The target was a bacterial glutaredoxin, a small redox protein of the thioredoxin family. Its site was a largely helical surface bordered by loops, and the binder was an antibody Fv with a heavy chain (HC) and a light chain (LC).

Target sequence: MKKVTVYTMNCCPYCTAAKKLLQQKGLTFEEVLVAEDDDATWKRLEKETGFKSMPQIFIGEKFVGGYTELARLDQSGELDELVK

Starting binder: VH: QVQLVQSGAEVKKPGSSVKVSCKASGYSFTNDIMHWVRQAPGQGLEWMGWIYVWDGDTQYNEKFKGRVTITADKSTSTAYMELSSLRSEDTAVYYCARNLFSEMYWGQGTTVTVSS VL: DIQMTQSPSSLSASVGDRVTITCKASQNIRSQLAWYQQKPGKAPKSLISSADTLQSGVPSRFSGSGSGTDFTLTISSLQPEDFATYFCQQKFGDTPTFGQGTKVEIK

Predicted complex (target, then binder):
């Protein structure tokens, strides 16, 4: 099972949605809550992924996107393959 | 094409309740979040709450002090917002909206007028 | 709650003018800011997300900038269809909040 990492922020409905989807699938994940003033982490993530928003979801080292991308992977069955 | 079609205008007396419906089509209603936002005449937009449609969990703006209830019916792809103990300051256009954080699709709005 | 203050509250402009609208947040919201356009009797329309990301189908004359507390919406060459009210919204705090709006009127 590959490690699933979810970068989140406070007051983030789609962060909650991503975590709920993973929990419903029975997948364990690490949540990394990024503080609003953690400029270094926000800048690093934007440089790595091109995304300025949360959540940012990784399966192993692979960035898969935010909630919308995760939901699409689940609906297609690809999520089950990616975590193997 | 995403469509959000809301119920018609309502005229209510103070102290009563109103329930506005929002029928969704053109996307995966069950796997998304539905927001409710209102706009009083000549005023800005005010977020009321949202629902995680797949499990029915909700979050509300504290301003409404438990007067708002948001629900969804997955079988009809319809979200509902009920506001109770209506006051004259609740006169507004009420919108359902999908996906406030990326691309926004708004219902046409439902005018609710509260008058004695 | 995070308070969003827009300026100006209204402005008059001519077709072809460059229009600048500002939005100030009461605390650092990073880039978690959206801009909307609303015409009378219509629902709002998304223009910009994440402070500077233009939404699909929105003309390139619209642009957004800023981070932290100070944000700007710019219309580089105003068109007849751009006369509307514009709102900012923060998506950083516990309760999403909106600016009070800026009405752009024809001169």
């Amino acid at each position: 099972m590959k490690k699933v990492t979810v970068y989140t922020m406070n007051c983030c409905p789609y962060c909650t949605a991503a975590k709920k989807l993973l929990q419903q699938k029975g997948l364990t994940f690490e949540e990394v809550l990024v503080a609003e003033d953690d400029d270094a982490t926000w800048k690093r993530l934007e440089k790595e992924t091109g995304f300025k928003s949360m959540p940012q979801i990784f399966i192993g080292e692979k960035f898969v996107g935010g909630y919308t991308e995760l939901a699409r992977l689940d609906q297609s069955g690809e999520l089950d393959e990616l975590v193997k | 094409q995403v469509q959000l079609v809301q119920s018609g205008a309502e005229v209510k007396k103070p102290g009563s309740s109103v329930k506005v419906s929002c029928k969704a089509s053109g996307y995966s209603f069950t796997n998304d979040i539905m927001h409710w936002v209102r706009q009083a005449p000549g005023q800005g937009l005010e977020w009321m709450g949202w629902i995680y449609v797949w499990d029915g969990d909700t979050q509300y703006n504290e301003k409404f002090k438990g007067r708002v209830t948001i629900t969804a019916d997955k079988s009809t792809s319809t979200a509902y917002m009920e506001l109770s103990s209506l006051r004259s300051e609740d006169t507004a256009v009420y919108y359902c909206a999908r996906n406030l954080f990326s691309e926004m699709y708004w219902g046409q709005g439902t005018t609710v007028t509260v008058s004695s | 709650d995070i308070q969003m203050t827009q300026s100006p509250s209204s402005l008059s402009a001519s077709v072809g003018d460059r229009v600048t609208i500002t939005c100030k947040a009461s605390q650092n919201i990073r880039s978690q800011l959206a801009w909307y356009q609303q015409k009378p009797g219509k629902a709002p329309k998304s223009l910009i997300s994440s402070a500077d990301t233009l939404q699909s189908g929105v003309p390139s004359r619209f642009s957004g900038s800023g981070s932290g507390t100070d944000f700007t919406l710019t219309i580089s060459s105003l068109q007849p269809e751009d006369f509307a009210t514009y709102f900012c919204q923060q998506k950083f705090g516990d309760t999403p909040t909106f600016g009070q709006g800026t009405k752009v009127e024809i001169k």

The site included helical residues such as P13, Y14, K20, Y67 and T68, and loop residues such as C11, E36 and S53. Binder residues carry HC or LC here, while bare names belong to the target. Numbering runs sequentially along each chain and follows no antibody scheme.

Every structure and binding effect described here was computed rather than observed. Each step mutated the parent, meaning the best design so far, beginning with a starting binder that had no reliable modelled pose.

The first step combined Y to E at HC position 52 with F to Y at HC position 101, which was predicted to disfavor binding. These mutations put a charge in CDR-H2 and a hydroxyl in CDR-H3. Neither design docked convincingly, so contacts could not explain the difference, and the starting binder remained the parent.

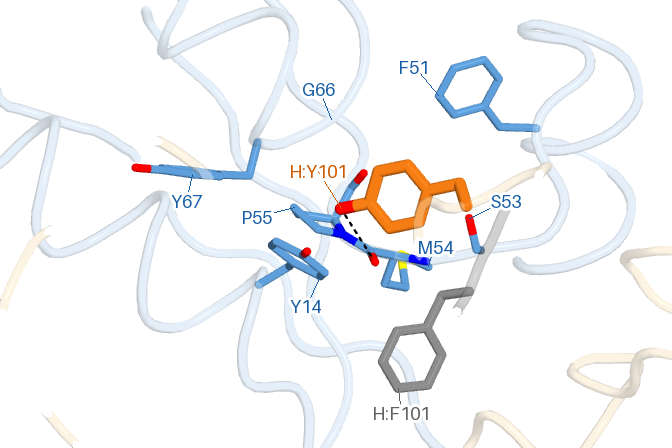
F to Y at HC position 101 near Y14, S53 and Y67, with the old side chain in gray, the new one in orange and target residues in blue. Only one of the repeated predictions is pictured each time, with dashes for its possible hydrogen bonds; the discussion ignores those that don't recur across predictions.

Step 2 paired D to W at HC position 55 with R to Y at LC position 30, and the prediction was reduced affinity. Both replaced a charged residue with an aromatic one. Again there was no trustworthy pose to interpret, and the pair was dropped.

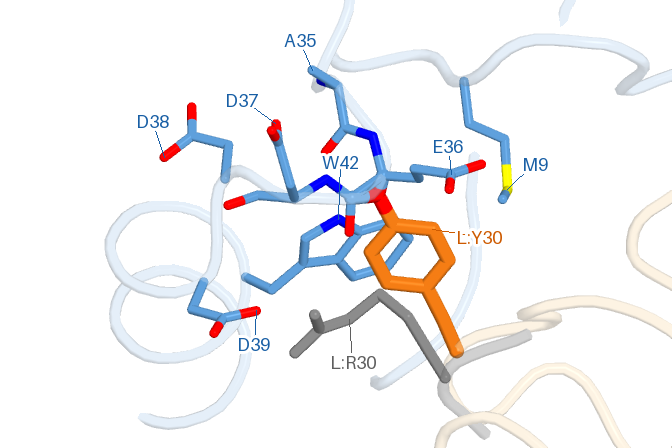
R to Y at LC position 30, near E36, D39 and W42.

In step 3, N to R at HC position 31 and D to E at HC position 57 shifted predicted binding favorably. A well-defined pose emerged. HC R31, in CDR-H1, lay against L21, hydrogen-bonded to Q24, made a backbone hydrogen bond with Y67 and formed a salt bridge with D74. HC E57, in CDR-H2, paired with K20. Complementary charges may have helped settle the Fv, though neither mutation could be credited alone. Both were carried forward.

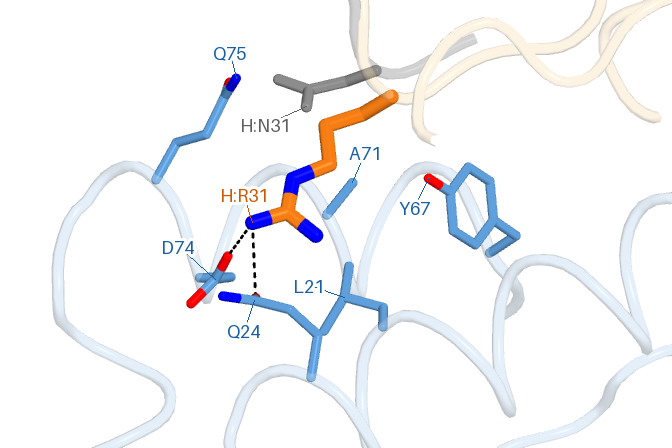
N to R at HC position 31, near L21, Q24, Y67 and D74.

The variant in step 4, N to F at HC position 99, was expected to bind more weakly. The asparagine, in CDR-H3, had rested against Y14 and made a backbone hydrogen bond with it. With phenylalanine the pose became uncertain, perhaps because a bulky ring did not fit so close to Y14. The parent stood.

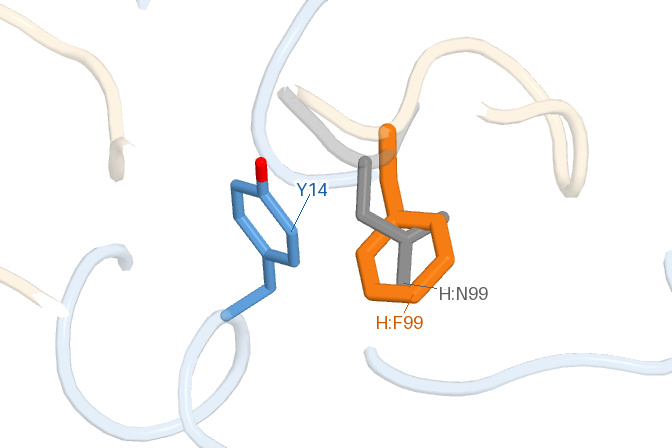
N to F at HC position 99, beside Y14.

Step 5, I to G at HC position 33, strongly disfavored binding in the model. This CDR-H1 isoleucine had packed against P13 and Y14, and without it no reliable pose remained. Glycine removes the side chain and loosens the backbone, so the loss of a hydrophobic support was a likely cause. Isoleucine stayed.

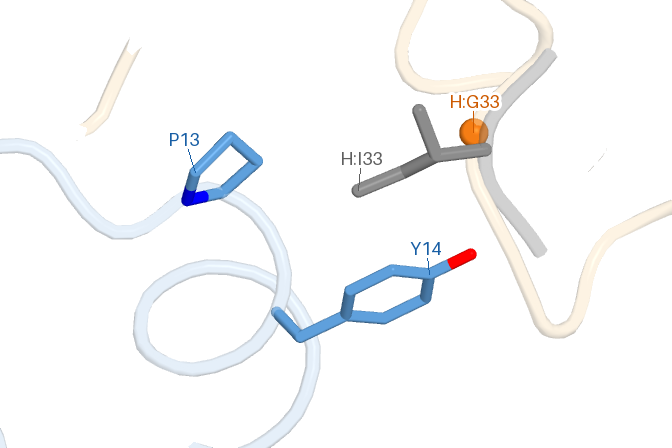
I to G at HC position 33, overlaid on the parent's pose near P13 and Y14.

Step 6 made N to D at HC position 99 and L to I at HC position 100, a pair computed to enhance affinity. HC D99 still lay against Y14, now with a side-chain hydrogen bond in place of the backbone one. HC I100 kept the leucine's contact with T68 and added a backbone hydrogen bond to it. Nearby, HC F101 moved from T68 to S53, and HC D32 lost its hydrogen bond to Y14. These similarly sized replacements seemed to reseat CDR-H3, and both entered the parent.

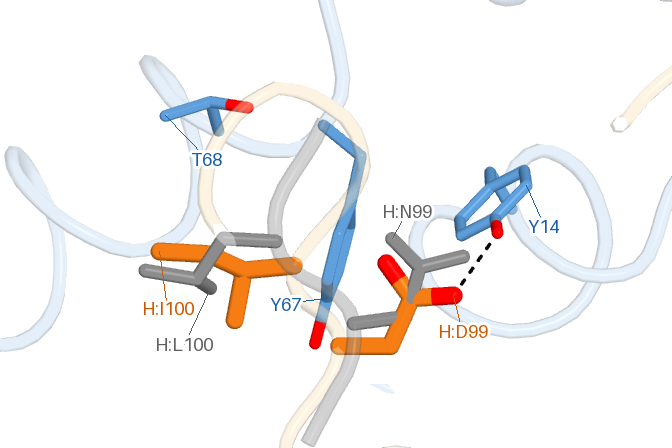
N to D at HC position 99 and L to I at HC position 100, near Y14, Y67 and T68.

In step 7, E to D at HC position 57 left predicted binding about where it was. The shorter acid still formed the salt bridge with K20, while HC I100 and HC S102 gained contacts with T68. Either length apparently served in this background, and the parent kept glutamate.

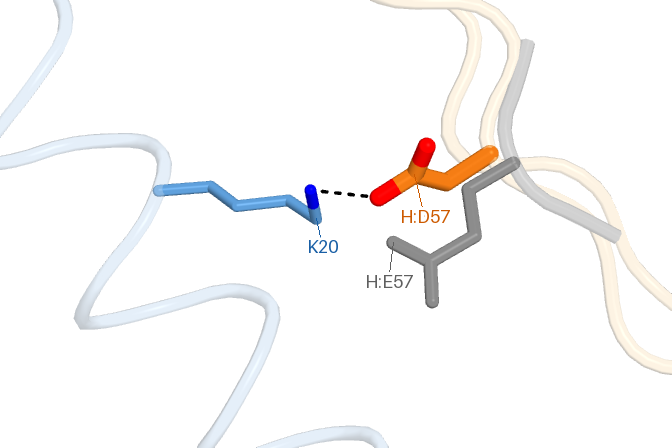
E to D at HC position 57, beside K20.

The step 8 variant, R to Y at HC position 31, was predicted to bind much like its parent. Tyrosine packed against L21 and Q24 but gave up the hydrogen bonds to Q24 and Y67 and the salt bridge with D74. The arginine's charge therefore seemed dispensable, as can happen when water competes for a surface ion pair. Tyrosine was not adopted.

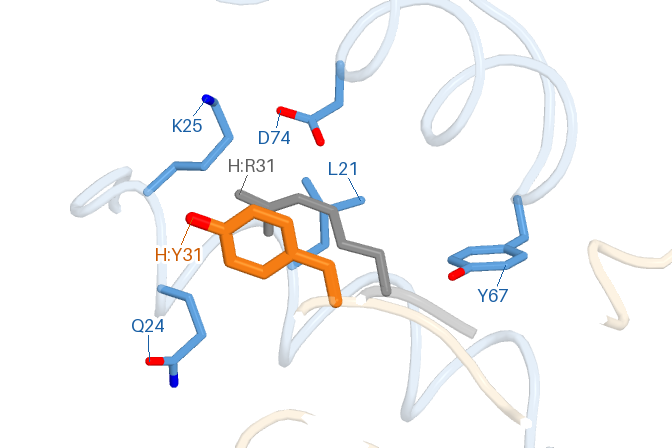
R to Y at HC position 31, near L21, Q24, Y67 and D74.

Step 9, R to N at HC position 31, was computed to favor binding. This restored the starting residue, which preserved the contacts with L21, Q24 and Y67 and reached D74 through a hydrogen bond. HC S28 gained a backbone hydrogen bond with Q75, HC D32 bonded to Y67, and HC I100 made a backbone-to-backbone bond with T68, although HC W50 drew away from P13. A compact polar residue may have let CDR-H1 settle better than either arginine or tyrosine did. Asparagine was carried forward.

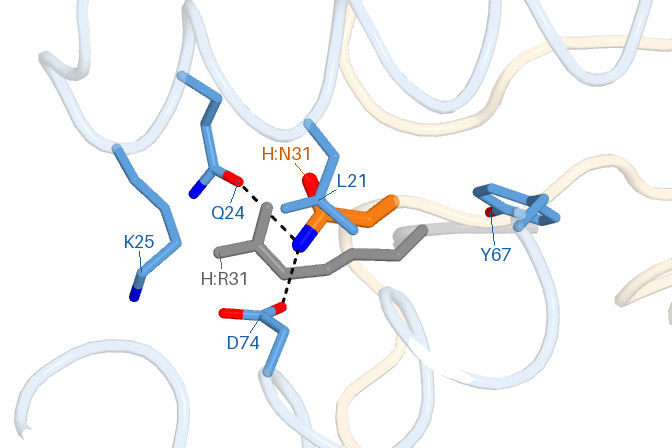
R to N at HC position 31, near L21, Q24, Y67 and D74.

For step 10, W to F at HC position 50, the predicted effect was higher affinity. The tryptophan in CDR-H2 had only grazed P13, whereas phenylalanine packed against it. Aromatic faces sit well on proline rings, and the smaller ring probably fitted this space more easily. The variant became the parent.

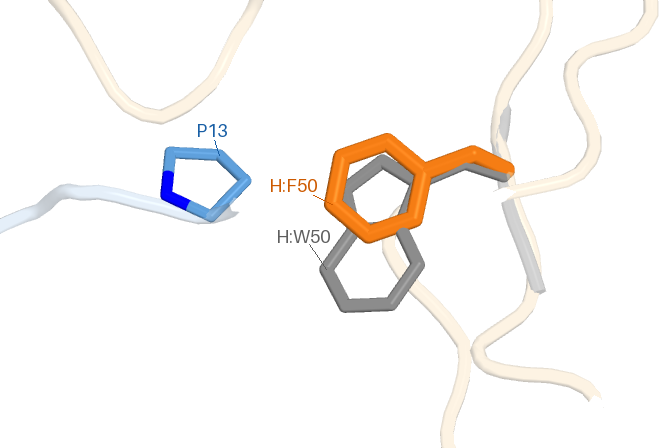
W to F at HC position 50, beside P13.

Step 11 introduced Y to F at HC position 52 and G to R at LC position 93, with little shift in modelled binding. HC F52 retained the packing against P13, T16, A17 and K20 but lacked the hydroxyl that had bonded to the P13 backbone. In CDR-L3, where glycine had merely brushed C11 and P13, arginine packed against C11 and formed a salt bridge with E36. A loss and a gain may have cancelled, or both may have been minor. Neither mutation was kept.

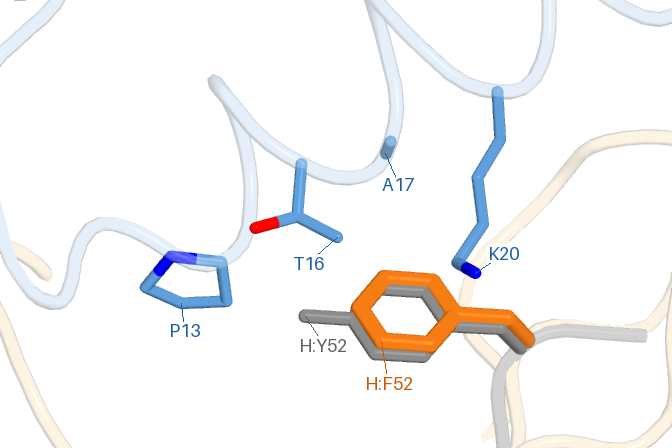
Y to F at HC position 52, near P13, T16, A17 and K20.

The step 12 variant, with Y to M at HC position 27 and S to H at HC position 102, was expected to bind far more weakly. Methionine made no lasting contact where tyrosine had leaned on Q75. Serine had hydrogen-bonded to T68 through both backbone and side chain, whereas histidine lay against F51 instead. HC S28 also lost its bond with Q75, and HC N31 lost L21 and Q24. New hydrogen bonds from HC D99 to Y14 and from LC Q32 to K52 apparently could not offset the disruption of both loops. The pair was discarded.

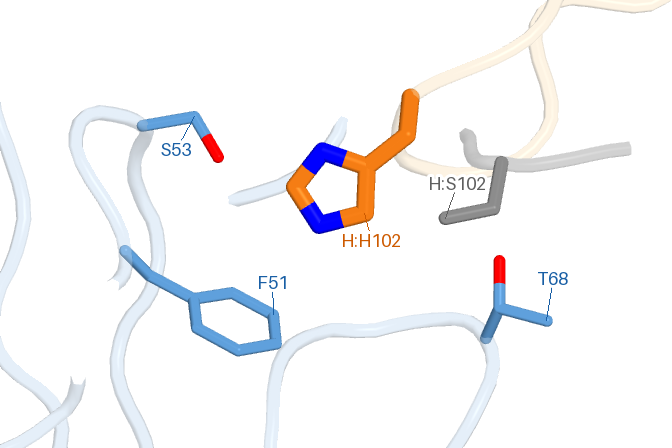
S to H at HC position 102, near F51, S53 and T68.

In step 13, D to Y at HC position 99 with R to H at LC position 30 was predicted to disfavor binding heavily. The aspartate's hydrogen bond to Y14 was given up, and the pose became unreliable, echoing the earlier aromatic substitution there. The CDR-L1 arginine had bonded to the E36 backbone, paired with D39 and packed against W42, a role poorly suited to the shorter, mostly neutral histidine. Either mutation could have been responsible, and the parent was retained.

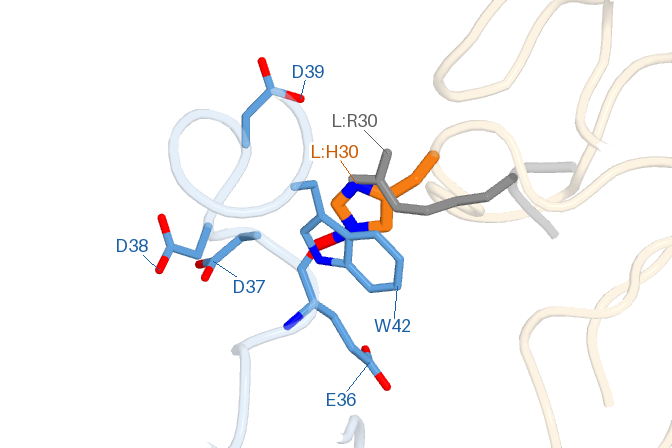
R to H at LC position 30, near E36, D39 and W42.

Step 14, V to I at HC position 53, came out as affinity-enhancing in the calculation. Neither residue made steady contact with the target, so direct contacts did not explain the gain. HC D32, however, acquired packing and a backbone hydrogen bond with Y67. The extra methylene in CDR-H2 may have helped position neighboring CDR-H1. Isoleucine was carried forward.

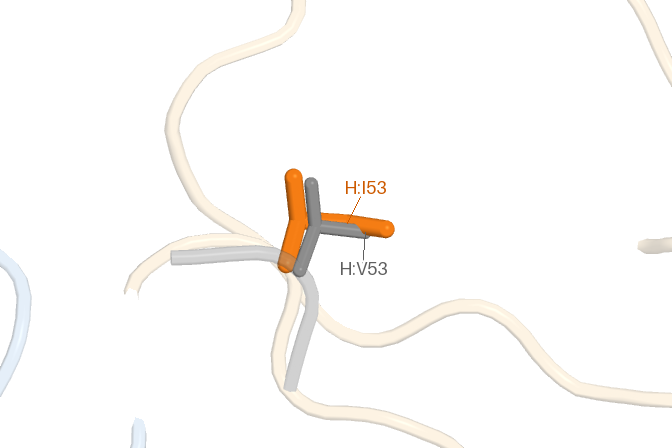
V to I at HC position 53, with no target residue close enough to be drawn.

In step 15, Y to D at HC position 52 and I to T at HC position 100 shifted predicted binding sharply for the worse. HC D52 formed a salt bridge with K20 but surrendered the tyrosine's broad packing and its bond to the P13 backbone. HC I100 had nestled among Y67, T68, A71 and R72, with backbone bonding to T68, whereas threonine only skimmed T68. CDR-H1 also lost contacts with Q75 and L21. The added ion pair and a few new hydrogen bonds seemed a poor exchange for so much packing, and neither mutation was kept.

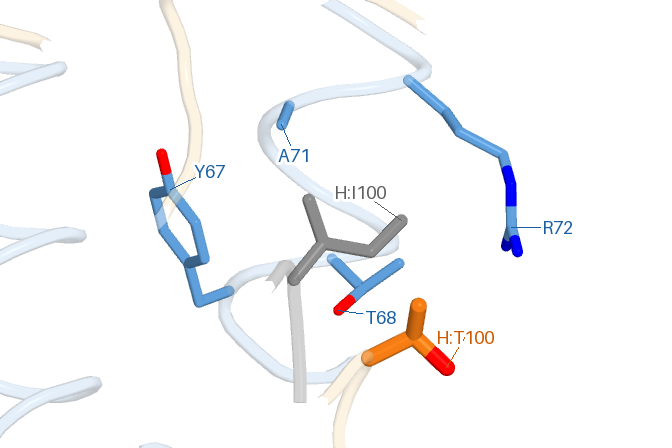
I to T at HC position 100, near Y67, T68, A71 and R72.

The step 16 variant, D to G at HC position 55 with F to L at HC position 101, was modelled as binding much more weakly. Glycine lost the aspartate's packing and salt bridge with K20. Leucine left the phenylalanine's place against Y14 and S53 and made only glancing contact with T68 and E69. CDR-H1 lost contacts with Q75 and Q24 as well. The missing charge and the missing ring could each have contributed, and the parent was unchanged.

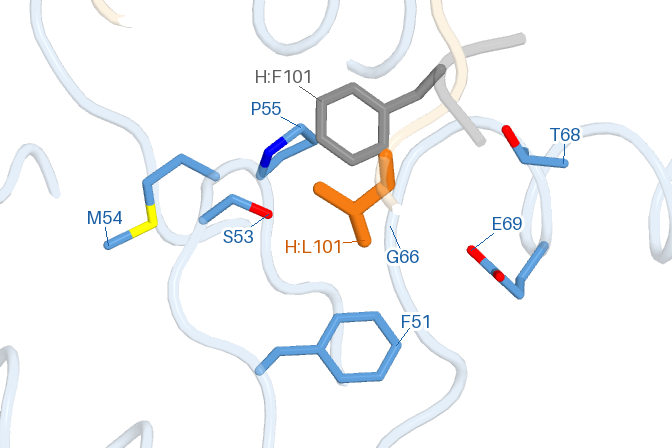
F to L at HC position 101, near S53, T68 and E69.

Step 17 combined F to Y at HC position 101 with S to N at HC position 102, and its predicted influence on binding was roughly neutral. Tyrosine still packed against Y14 and S53, and asparagine reproduced the serine's interactions with T68. HC I100 lost contact with R72, and LC Q32 lost its bond to the M54 backbone. Preserving a ring and a small polar residue appeared sufficient, but the pair was not adopted.

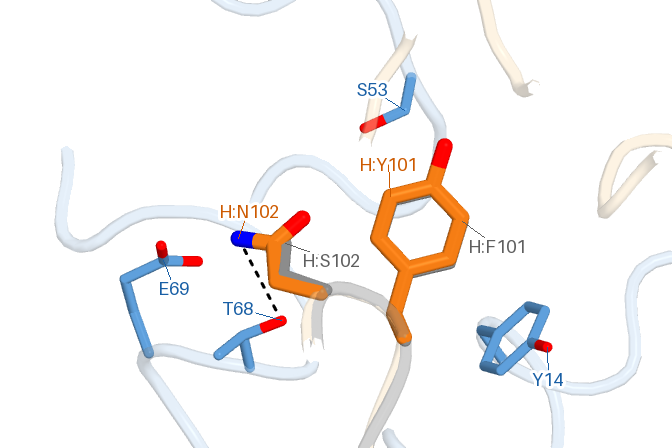
F to Y at HC position 101 and S to N at HC position 102, near Y14, S53 and T68.

The best design overall came from step 14. It had a confidently modelled interface and was predicted to bind far better than the starting binder. Its net mutations were all in the HC: W to F at position 50, V to I at 53, D to E at 57, N to D at 99 and L to I at 100.

Final binder: VH: QVQLVQSGAEVKKPGSSVKVSCKASGYSFTNDIMHWVRQAPGQGLEWMGFIYIWDGETQYNEKFKGRVTITADKSTSTAYMELSSLRSEDTAVYYCARDIFSEMYWGQGTTVTVSS VL: DIQMTQSPSSLSASVGDRVTITCKASQNIRSQLAWYQQKPGKAPKSLISSADTLQSGVPSRFSGSGSGTDFTLTISSLQPEDFATYFCQQKFGDTPTFGQGTKVEIK

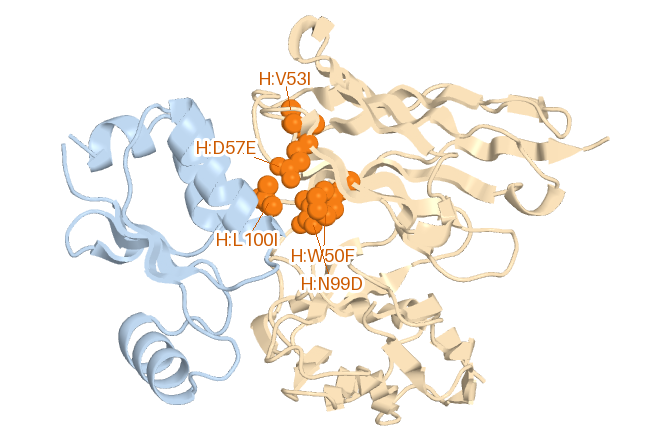
The whole final complex, with the target in pale blue, the binder in pale orange and side chains that differ from the start as orange spheres.

For this target, the predictions favored hydrophobic cover around P13 and Y14, supplied by HC I33, HC F50 and aromatic rings at HC positions 52 and 101. They favored a compact polar residue at HC position 99, with aspartate bonding to Y14. Around Y67 and T68, the preferred arrangement had HC I100 for packing, serine or asparagine at HC position 102 for hydrogen bonding, and HC D32 against Y67. Asparagine suited HC position 31 beside L21 and Q24, and isoleucine suited position 53 despite lying outside the contact surface.

At the rim, the favored design faced K20 with HC D55 and an acid at HC position 57, D39 with LC R30, and K52 with LC D52, although that last pairing was never tested. The predictions argued against glycine at HC position 33, aromatic rings at HC position 99 and, on the weaker evidence of paired mutations, acids at HC position 52 or the loss of packing at HC positions 100 and 101. Overall, they favored side chains that fitted closely and preserved their neighbors' contacts over those that simply added bulk or another salt bridge.